The target was a bacterial EVE domain-containing protein.

Target sequence: MNYWLVKFAPFRYSWQKILLHGKFEIYSVRNPQARNNLKAMQLNDQVLFYHSQEGNSIMGKMKVIVTAHQDPTTDDPKWLSVTFEPVETFEKAIALSQIKEIPELANIGLVKQPRLAIMPLTKAEFEIIVNLGN

Starting minibinder sequence: QEQLIALIRVQLIYALLKPDGEGVLPIPEMQELMRNNGAEPDEETARQISENIESMSDEELDATIERLKEELAALQ

The predicted pose of the binder on its target:
């Protein structure tokens, strides 16, 4: 089982929309590292959802329900999408500023690679974040 | 005048999205962004905005963001 974090702008597709529709198919990923991370996702992998642009907070966790397939927004087969299902809304959204104060989280891509929308987490990092949210 | 302000706002929103690594806006989503900001959502304008922003280097993008902020402030 692998652990991930995904960034997306709430005006595009918010955590509230994921809850309303019961799923989120991430789309329009064009960074090769982020695409490779989508390709590596396995069924039932655990994924944190981060509101970029506004809020700048981790909202909850999802799980992978459809593994990588061609991004429906392009004919180019090298770009991929994954579909997620919401699992849990955090009682407390976890701000980026809180994450930056935690030494155990100092090296996650959210902090170290601001241009990476999809990044792996260790199990330990994932559990720390989930415990902050509950 | 209202269309100009709306198109500047749309361009600024899209230009700010790119530094966060969130990929591209598909044309239907660009049209929705245009509608939500009061711009006529014609496909040609949507394609022009998308292609222009996507073609920019990081330096060009930073300069464009600052220019769009200045233009928006001047029109309000």
């Amino acid at each position: 089982m692998n652990y991930w974090l995904v960034k997306f702008a709430p005006f595009r597709y918010s955590w509230q929309k994921i809850l309303l529709h019961g799923k989120f198919e991430i789309y329009s990923v064009r960074n090769p590292q982020a695409r490779n991370n989508l390709k590596a996702m396995q069924l039932n992998d655990q994924v944190l959802f981060y509101h970029s642009q506004e809020g700048n907070s981790i909202m909850g966790k999802m799980k992978v329900i459809v593994t990588a397939h061609q991004d429906p927004t392009t004919d180019d087969p090298k770009w991929l999408s994954v579909t997620f299902e919401p699992v849990e809304t955090f009682e407390k959204a976890i701000a980026l500023s809180q994450i930056k104060e935690i030494p155990e989280l100092a090296n996650i891509g959210l902090v170290k690679q601001p241009r990476l929308a999809i990044m792996p987490l260790t199990k330990a990092e994932f559990e720390i974040i989930v415990n902050l949210g509950n | 005048q209202e269309q100009l302000i709306a198109l500047i706002r749309v361009q600024l929103i899209y230009a700010l999205l790119k530094p966060d690594g969130e990929g591209v806006l598909p044309i239907p989503e660009m049209q929705e962004l245009m509608r939500n900001n009061g711009a006529e959502p014609d496909e040609e304008t949507a394609r022009q905005i998308s292609e222009n922003i996507e073609s920019m280097s990081d330096e060009e993008l930073d300069a464009t963001i600052e220019r769009l902020k200045e233009e928006l402030a001047a029109l309000q």

All structures and substitution effects described here were computed, and none was measured in an experiment.

## Design 1: E29H/D58G

Binder Glu29, in helix 2, formed a salt bridge with target Arg12 and a hydrogen bond with target Tyr27. Binder Asp58, in helix 4, paired with target Arg115. The design scored below its parent, the starting sequence, and could not be placed reliably on the target. Removing two acids that faced arginines probably contributed.

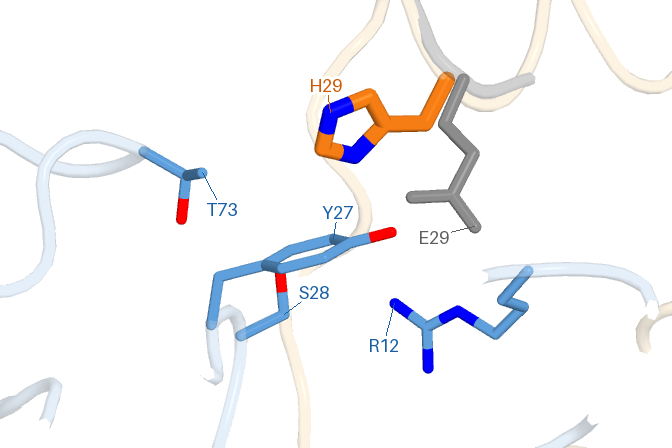
E29H overlaid on the parent's pose near target Arg12 and Tyr27, with the old side chain gray, the new one orange and target residues blue. Only one of the repeated predictions is pictured each time, with dashes for its possible hydrogen bonds; the description keeps to bonds found in a majority of the models.

## Design 2: I13F/L17Q/E29Q

In binder helix 1, Ile13 and Leu17 lay against target Phe11, the leucine also reaching target Arg12 and Gln53. Binder Glu29 paired with that same arginine. This combination came out behind in the prediction, with an uncertain binding mode. A more polar position 17 and a neutral position 29 were both plausible costs.

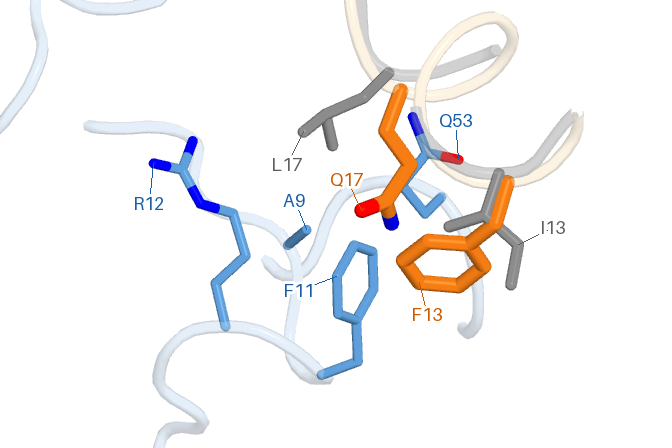
L17Q and I13F on the parent's pose, beside target Phe11, Arg12 and Gln53.

## Design 3: G21W/L25W

Both tryptophans went into the binder loop after helix 1, where Gly21 grazed target Arg115 and Ala117, and Leu25 rested on target Arg12. The design ranked lower than the parent. No dependable complex emerged, perhaps because the loop had too little room for two large rings.

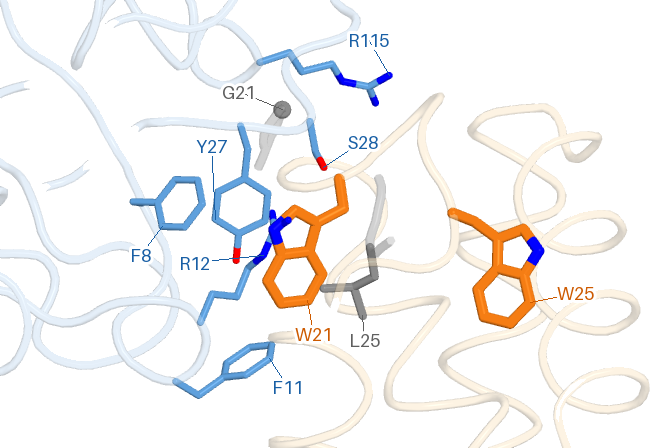
G21W and L25W on the parent's pose, near target Phe11, Arg12 and Arg115.

## Design 4: E22M/E29M

Binder loop residue Glu22 lay against target Phe8 and Ala9 and hydrogen-bonded to target Ser52 and the Ala9 backbone. Its own backbone bonded to target Arg12, the partner of binder Glu29. The double methionine scored below the parent and had no well-defined placement. Methionine cannot reproduce a carboxylate's polar bonds, which may have mattered at either site.

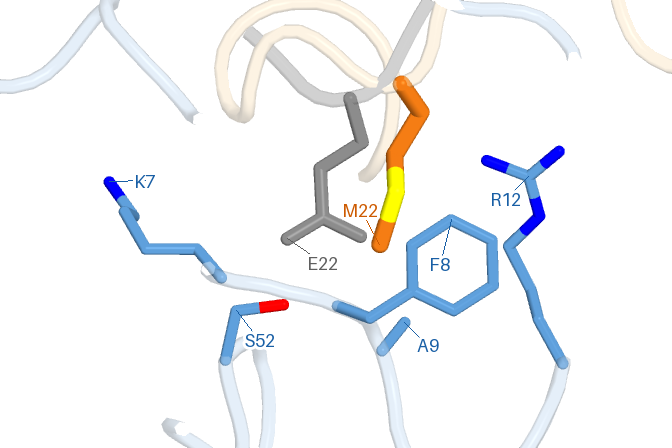
E22M on the parent's pose, among target Phe8, Ala9, Arg12 and Ser52.

## Design 5: G23Y/L33V

Gly23 in the binder loop lightly touched target Ser28 and Arg30, while Leu33 in binder helix 2 contacted target Phe11. The pair was expected to reduce affinity, and its contacts could not be assigned. Tyrosine may have restricted the loop, or valine may have fallen short of the phenylalanine.

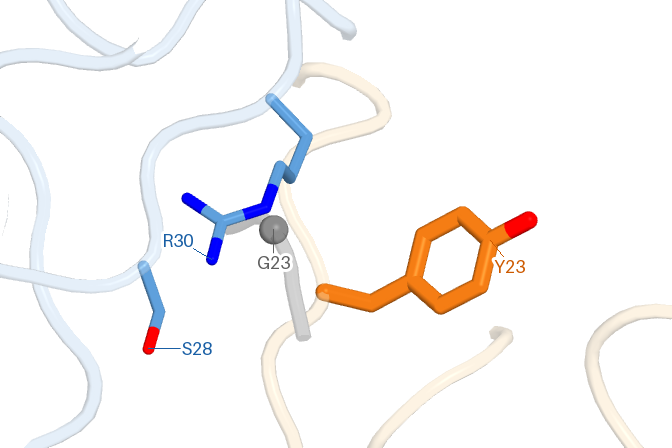
G23Y on the parent's pose, next to target Ser28 and Arg30.

## Design 6: E22Q/P26I

In the binder loop, Glu22 hydrogen-bonded to target Ala9, Arg12 and Ser52, and Pro26 leaned on target Tyr27. The variant ranked lower, and its position on the target was unresolved. Proline restrains the backbone, so one possible cause was a loop less well shaped for binding.

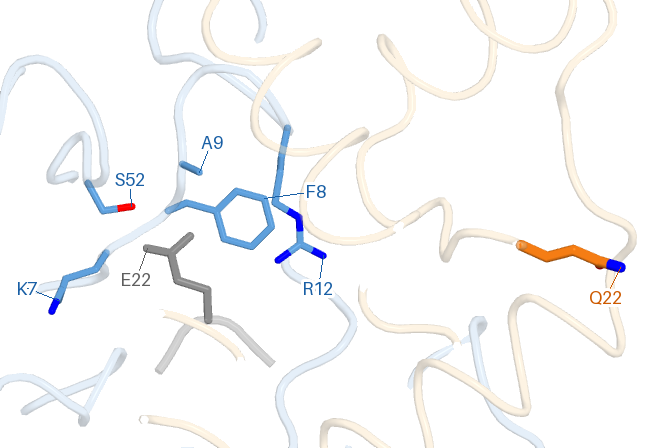
E22Q on the parent's pose, with target Phe8, Ala9, Arg12 and Ser52.

## Design 7: E22M/E29W

These substitutions replaced the binder glutamates that engaged target Ala9 and Ser52 at one site and target Arg12 and Tyr27 at the other. The design came out behind the parent in the prediction. As in design 4, no trustworthy pose resulted, suggesting that an aromatic ring near the tyrosine did not compensate for the missing acids.

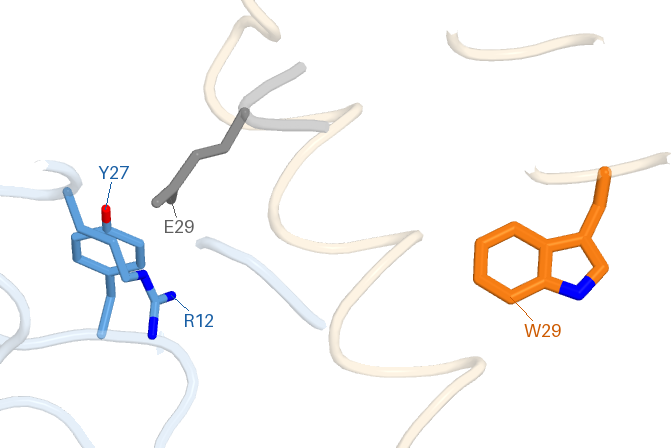
E29W on the parent's pose, facing target Arg12 and Tyr27.

## Design 8: D20W/G21Y

Asp20, at the end of binder helix 1, had only marginal contact with target Lys7, Ser52, Gln53, Pro114 and Arg115. Binder Gly21 skimmed target Arg115 and Ala117. The aromatic pair scored below the parent, without a reliable docked structure. Crowding, or the loss of an acid near basic residues, could have been responsible.

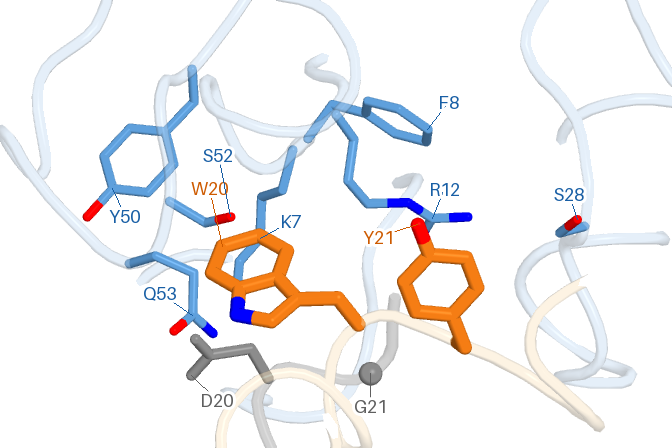
D20W and G21Y on the parent's pose, near target Lys7, Phe8, Ser52 and Gln53.

## Design 9: L17N/G23R/P26D

Binder Leu17 contacted target Phe11, Arg12 and Gln53. In the binder loop, Gly23 brushed target Ser28 and Arg30, and Pro26 met target Tyr27. The triple substitution ranked lower and left the binding mode unclear. It may have given up useful nonpolar contact while putting a positive charge near target Arg30.

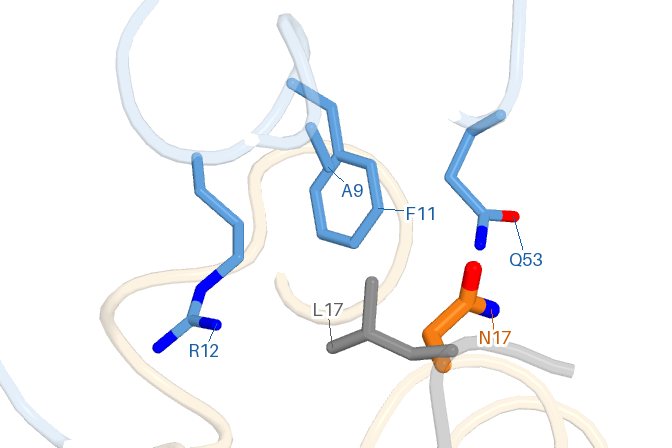
L17N on the parent's pose, beside target Phe11, Arg12 and Gln53.

## Design 10: P26K/E29D

Binder Pro26 and Glu29 both touched target Tyr27, and the glutamate also paired with target Arg12. These substitutions were expected to reduce affinity. The complex was too uncertain to interpret, but aspartate may have lacked the necessary reach, or lysine may have suited the loop poorly.

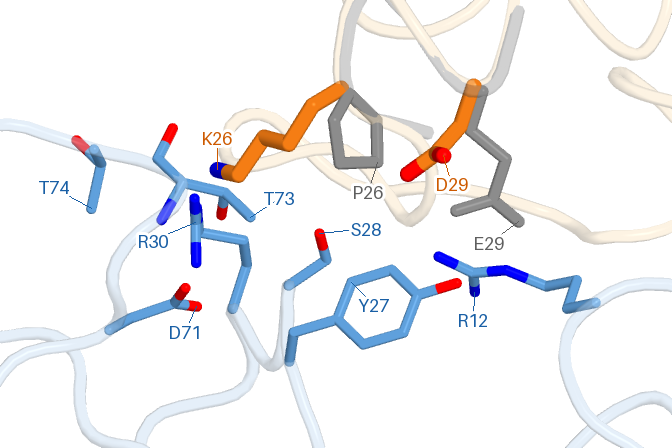
E29D and P26K on the parent's pose, with target Arg12, Tyr27 and Thr73.

## Design 11: L17Q/L33F

Binder Leu17 and Leu33 met target Phe11 from helices 1 and 2. The variant scored below the parent, still the starting sequence, and found no convincing placement. A polar amide on one helix or a bulkier ring on the other possibly disturbed the fit around the phenylalanine.

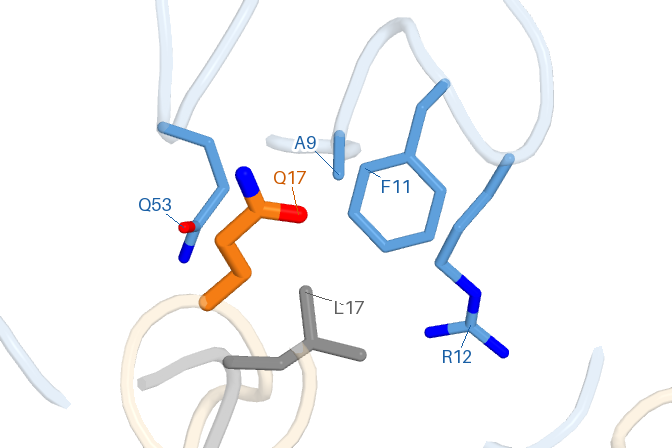
L17Q on the parent's pose, near target Phe11, Arg12 and Gln53.

## Design 12: L16K/E22G

Leu16 in binder helix 1 made a backbone hydrogen bond to target Gln53, and binder Glu22 engaged target Phe8, Ala9, Arg12 and Ser52. The design came out ahead in the prediction and became the parent.

Binder Lys16 kept the backbone bond, while Gly22 retained only its backbone bond to target Arg12. Binder Asp20 gained hydrogen bonds to target Lys7 and the Gln53 backbone. A more flexible loop may have let the aspartate settle, or the lysine may have helped enough to outweigh the missing glutamate.

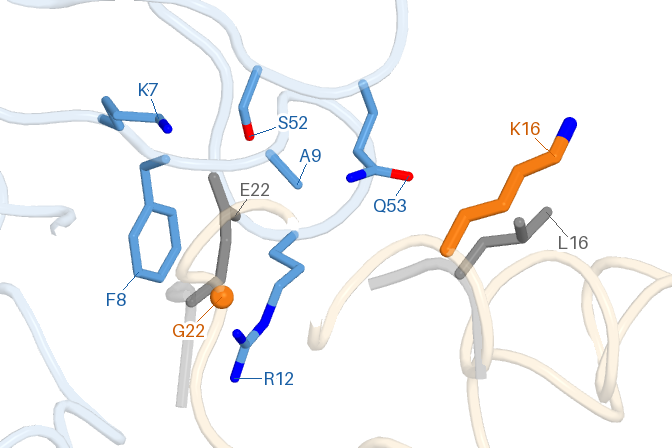
E22G and L16K with target Lys7, Phe8, Ala9, Arg12, Ser52 and Gln53.

## Design 13: V24N/L33V

Binder loop residue Val24 lay against target Arg30 and bonded through its backbone to target Arg12 and Ser28. Binder Leu33 contacted target Phe11. The variant ranked far lower than the new parent and could not be positioned with confidence. Asparagine may have upset the loop's backbone bonding, although L33V, shared with design 5, was also a suspect.

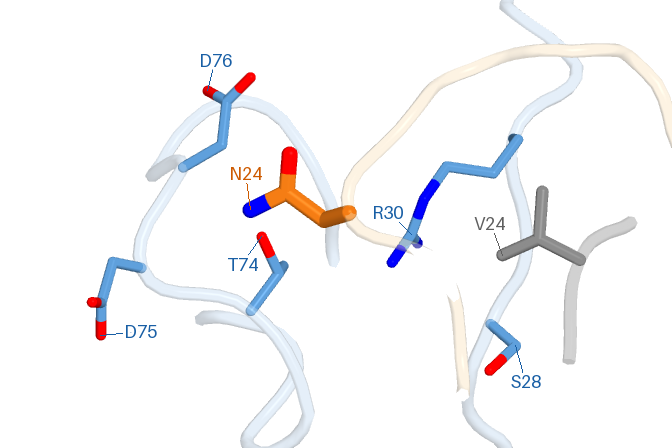
V24N on the parent's pose, near target Ser28 and Arg30.

## Design 14: I13N/L25Q/E29D

Binder Ile13 touched target Phe11, binder Leu25 touched target Arg12, and binder Glu29 bonded to target Arg12 and Tyr27. The substitutions were expected to reduce affinity greatly, and gave no credible pose. Two nonpolar side chains became amides and the acid was shortened, any of which could have loosened the interface.

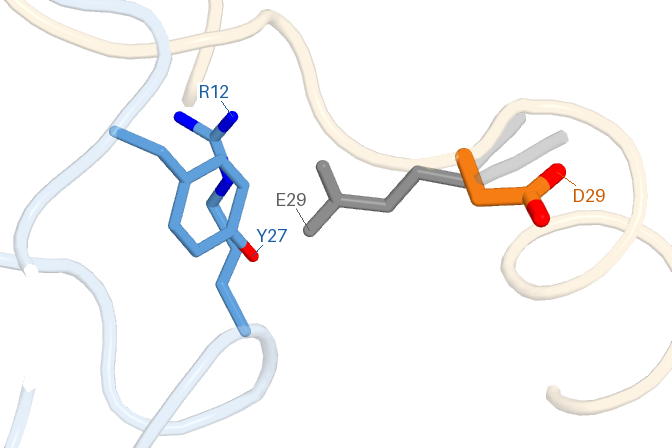
E29D on the parent's pose, opposite target Arg12 and Tyr27.

## Design 15: L17M/P19A/G22E

In binder helix 1, Leu17 contacted target Phe11, Arg12 and Gln53, and Pro19 grazed target Pro114 and Arg115. Binder Gly22 offered only a backbone bond to target Arg12. The design scored above the parent, and all three substitutions were carried forward.

The restored binder Glu22 recovered its earlier contacts and added a salt bridge to target Arg12. Binder Met17 packed only against that arginine, and Ala19 stayed peripheral. Binder Asp20, Leu25 and Asp58 gained packing with target Lys7, Phe11 and Arg115, respectively. However, binder Asp20 lost its hydrogen bonds to target Gln53, and binder Glu29 its packing against target Arg12. The network at position 22 was a plausible source of the gain, but it was not tested alone.

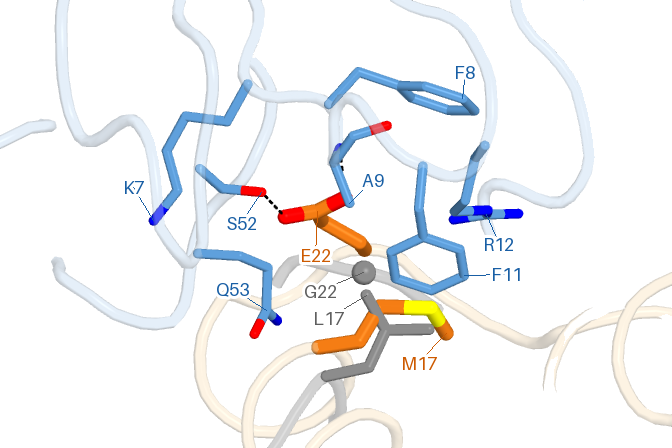
G22E and L17M among target Phe8, Ala9, Phe11, Arg12 and Ser52.

## Design 16: I13R/L61I

Binder Ile13 rested on target Phe11, while Leu61 in binder helix 4 only just reached target Arg115. The pair was expected to enhance affinity, and this design became the parent.

Binder Arg13 still lay against the phenylalanine, and added a salt bridge to target Glu54 and a backbone hydrogen bond to target Gln53. Binder Lys16 now packed against that glutamine, while binder Asp20 lost its packing with target Lys7. Binder Ile61 remained marginal. Arginine seemed the likelier contributor, since its long stem can cover a ring while its tip reaches an acid, but the two effects were not separated.

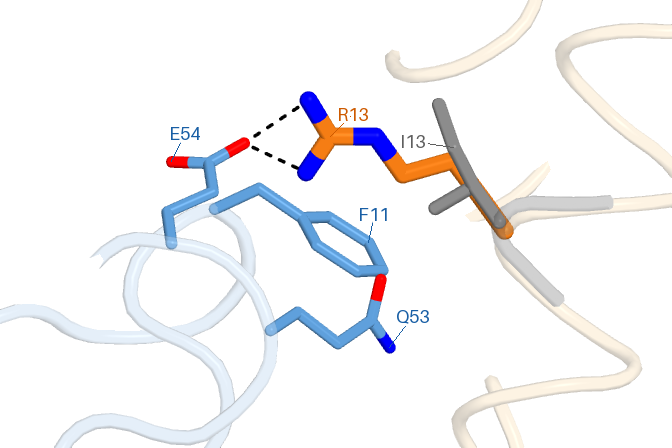
I13R beside target Phe11, Gln53 and Glu54.

## Design 17: L33S/D58P

Binder Leu33 contacted target Phe11, and binder Asp58 formed a salt bridge with target Arg115. The variant came out far behind in the prediction.

Binder Ser33 made no consistent contact, and Pro58 touched the arginine without a charge to pair with it. Binder Leu25 also came away from target Phe11, and binder Arg13 and Lys16 lost contacts with target Gln53. Reduced nonpolar cover, the missing salt bridge and a proline in helix 4 could each have contributed.

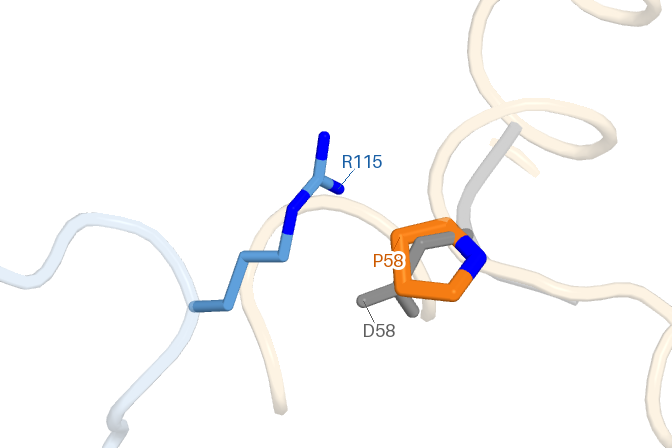
D58P next to target Arg115.

## Design 18: G23M/P26S

In the parent's loop, Gly23 skimmed target Ser28 and Arg30, and Pro26 now lay against target Thr73. The design ranked lower.

Binder Met23 reached target Arg30 and Asn31, but binder Ser26 had no lasting contact. In binder helix 1, Met17 gained contact with target Phe11 and Gln53, and Asp20 bonded to the glutamine, whereas Arg13 lost contact with both and Lys16 lost its packing. The added contacts apparently did not repay the loss of glycine and proline, which may have set the loop's shape.

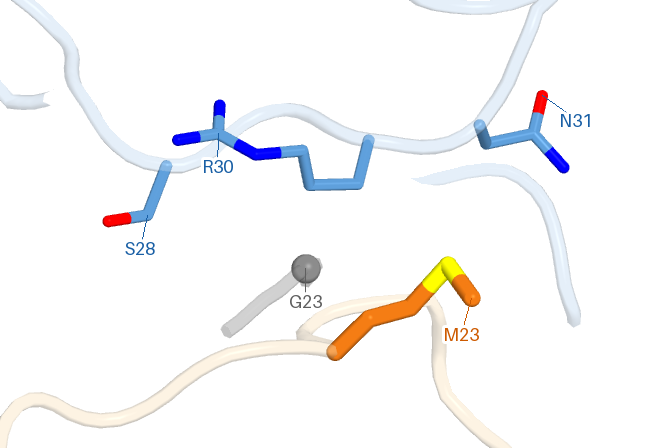
G23M with target Ser28, Arg30 and Asn31.

## Design 19: R13Y/E22V

Binder Arg13 engaged target Phe11, Gln53 and Glu54, and binder Glu22 engaged target Phe8, Ala9, Arg12 and Ser52. The variant scored far below the parent.

Binder Tyr13 kept the phenylalanine contact and hydrogen-bonded to target Glu54, while binder Val22 merely lay against target Lys7 and Phe8. Binder Lys16 and Asp20 gained hydrogen bonds to target Gln53, and binder Met17 reached target Phe11. These gains probably could not offset losing the salt bridges at both positions and the glutamate's hydrogen bonds.

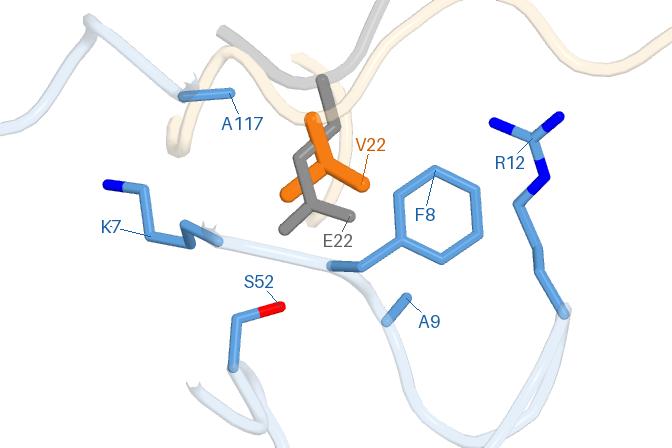
E22V among target Lys7, Phe8, Ala9, Arg12 and Ser52.

## The resulting design

Design 16 was the best overall and ranked far higher than the start, with a confidently predicted interface. It carried I13R/L16K/L17M/P19A/L61I, binder Glu22 having been removed and then restored.

Final sequence: QEQLIALIRVQLRYAKMKADGEGVLPIPEMQELMRNNGAEPDEETARQISENIESMSDEEIDATIERLKEELAALQ

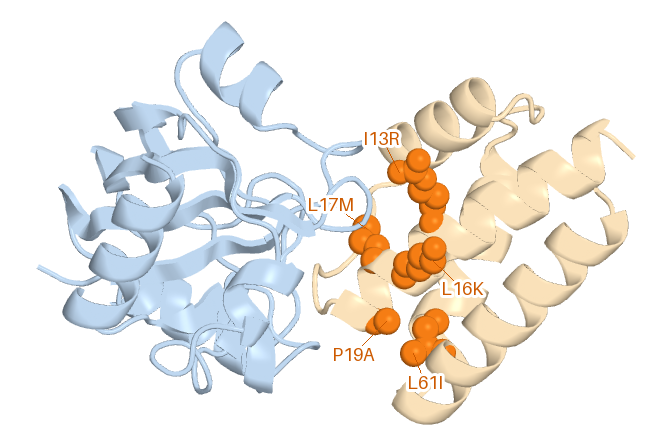
The final complex, with the target pale blue, the binder pale orange and side chains that differ from the start as orange spheres.

Because every design changed several residues, the preferences at single positions remained inferences. The predictions favored acids facing the target's basic residues: binder Glu22 and Glu29 at target Arg12, binder Asp20 at target Lys7, and binder Asp58 and Asp62 at target Arg115. Every design that replaced binder Glu29 ranked lower, even with aspartate. Position 22 accepted glycine alongside L16K, but glutamate gave the fuller network.

Around target Phe11 and Arg12, the predictions favored nonpolar binder side chains, with leucine at 25 and 33 and methionine or leucine at 17. Arginine at 13 combined that kind of packing with a charge for target Glu54, and lysine at 16 lay against target Gln53. The favored binder loop kept Gly21, Gly23 and Pro26, with Val24 pairing backbone to backbone with target Ser28. The changes to avoid, on these predictions, were bulky residues in that loop, small or amide side chains in place of the nonpolar contacts, and removal of the acids at 29 and 58.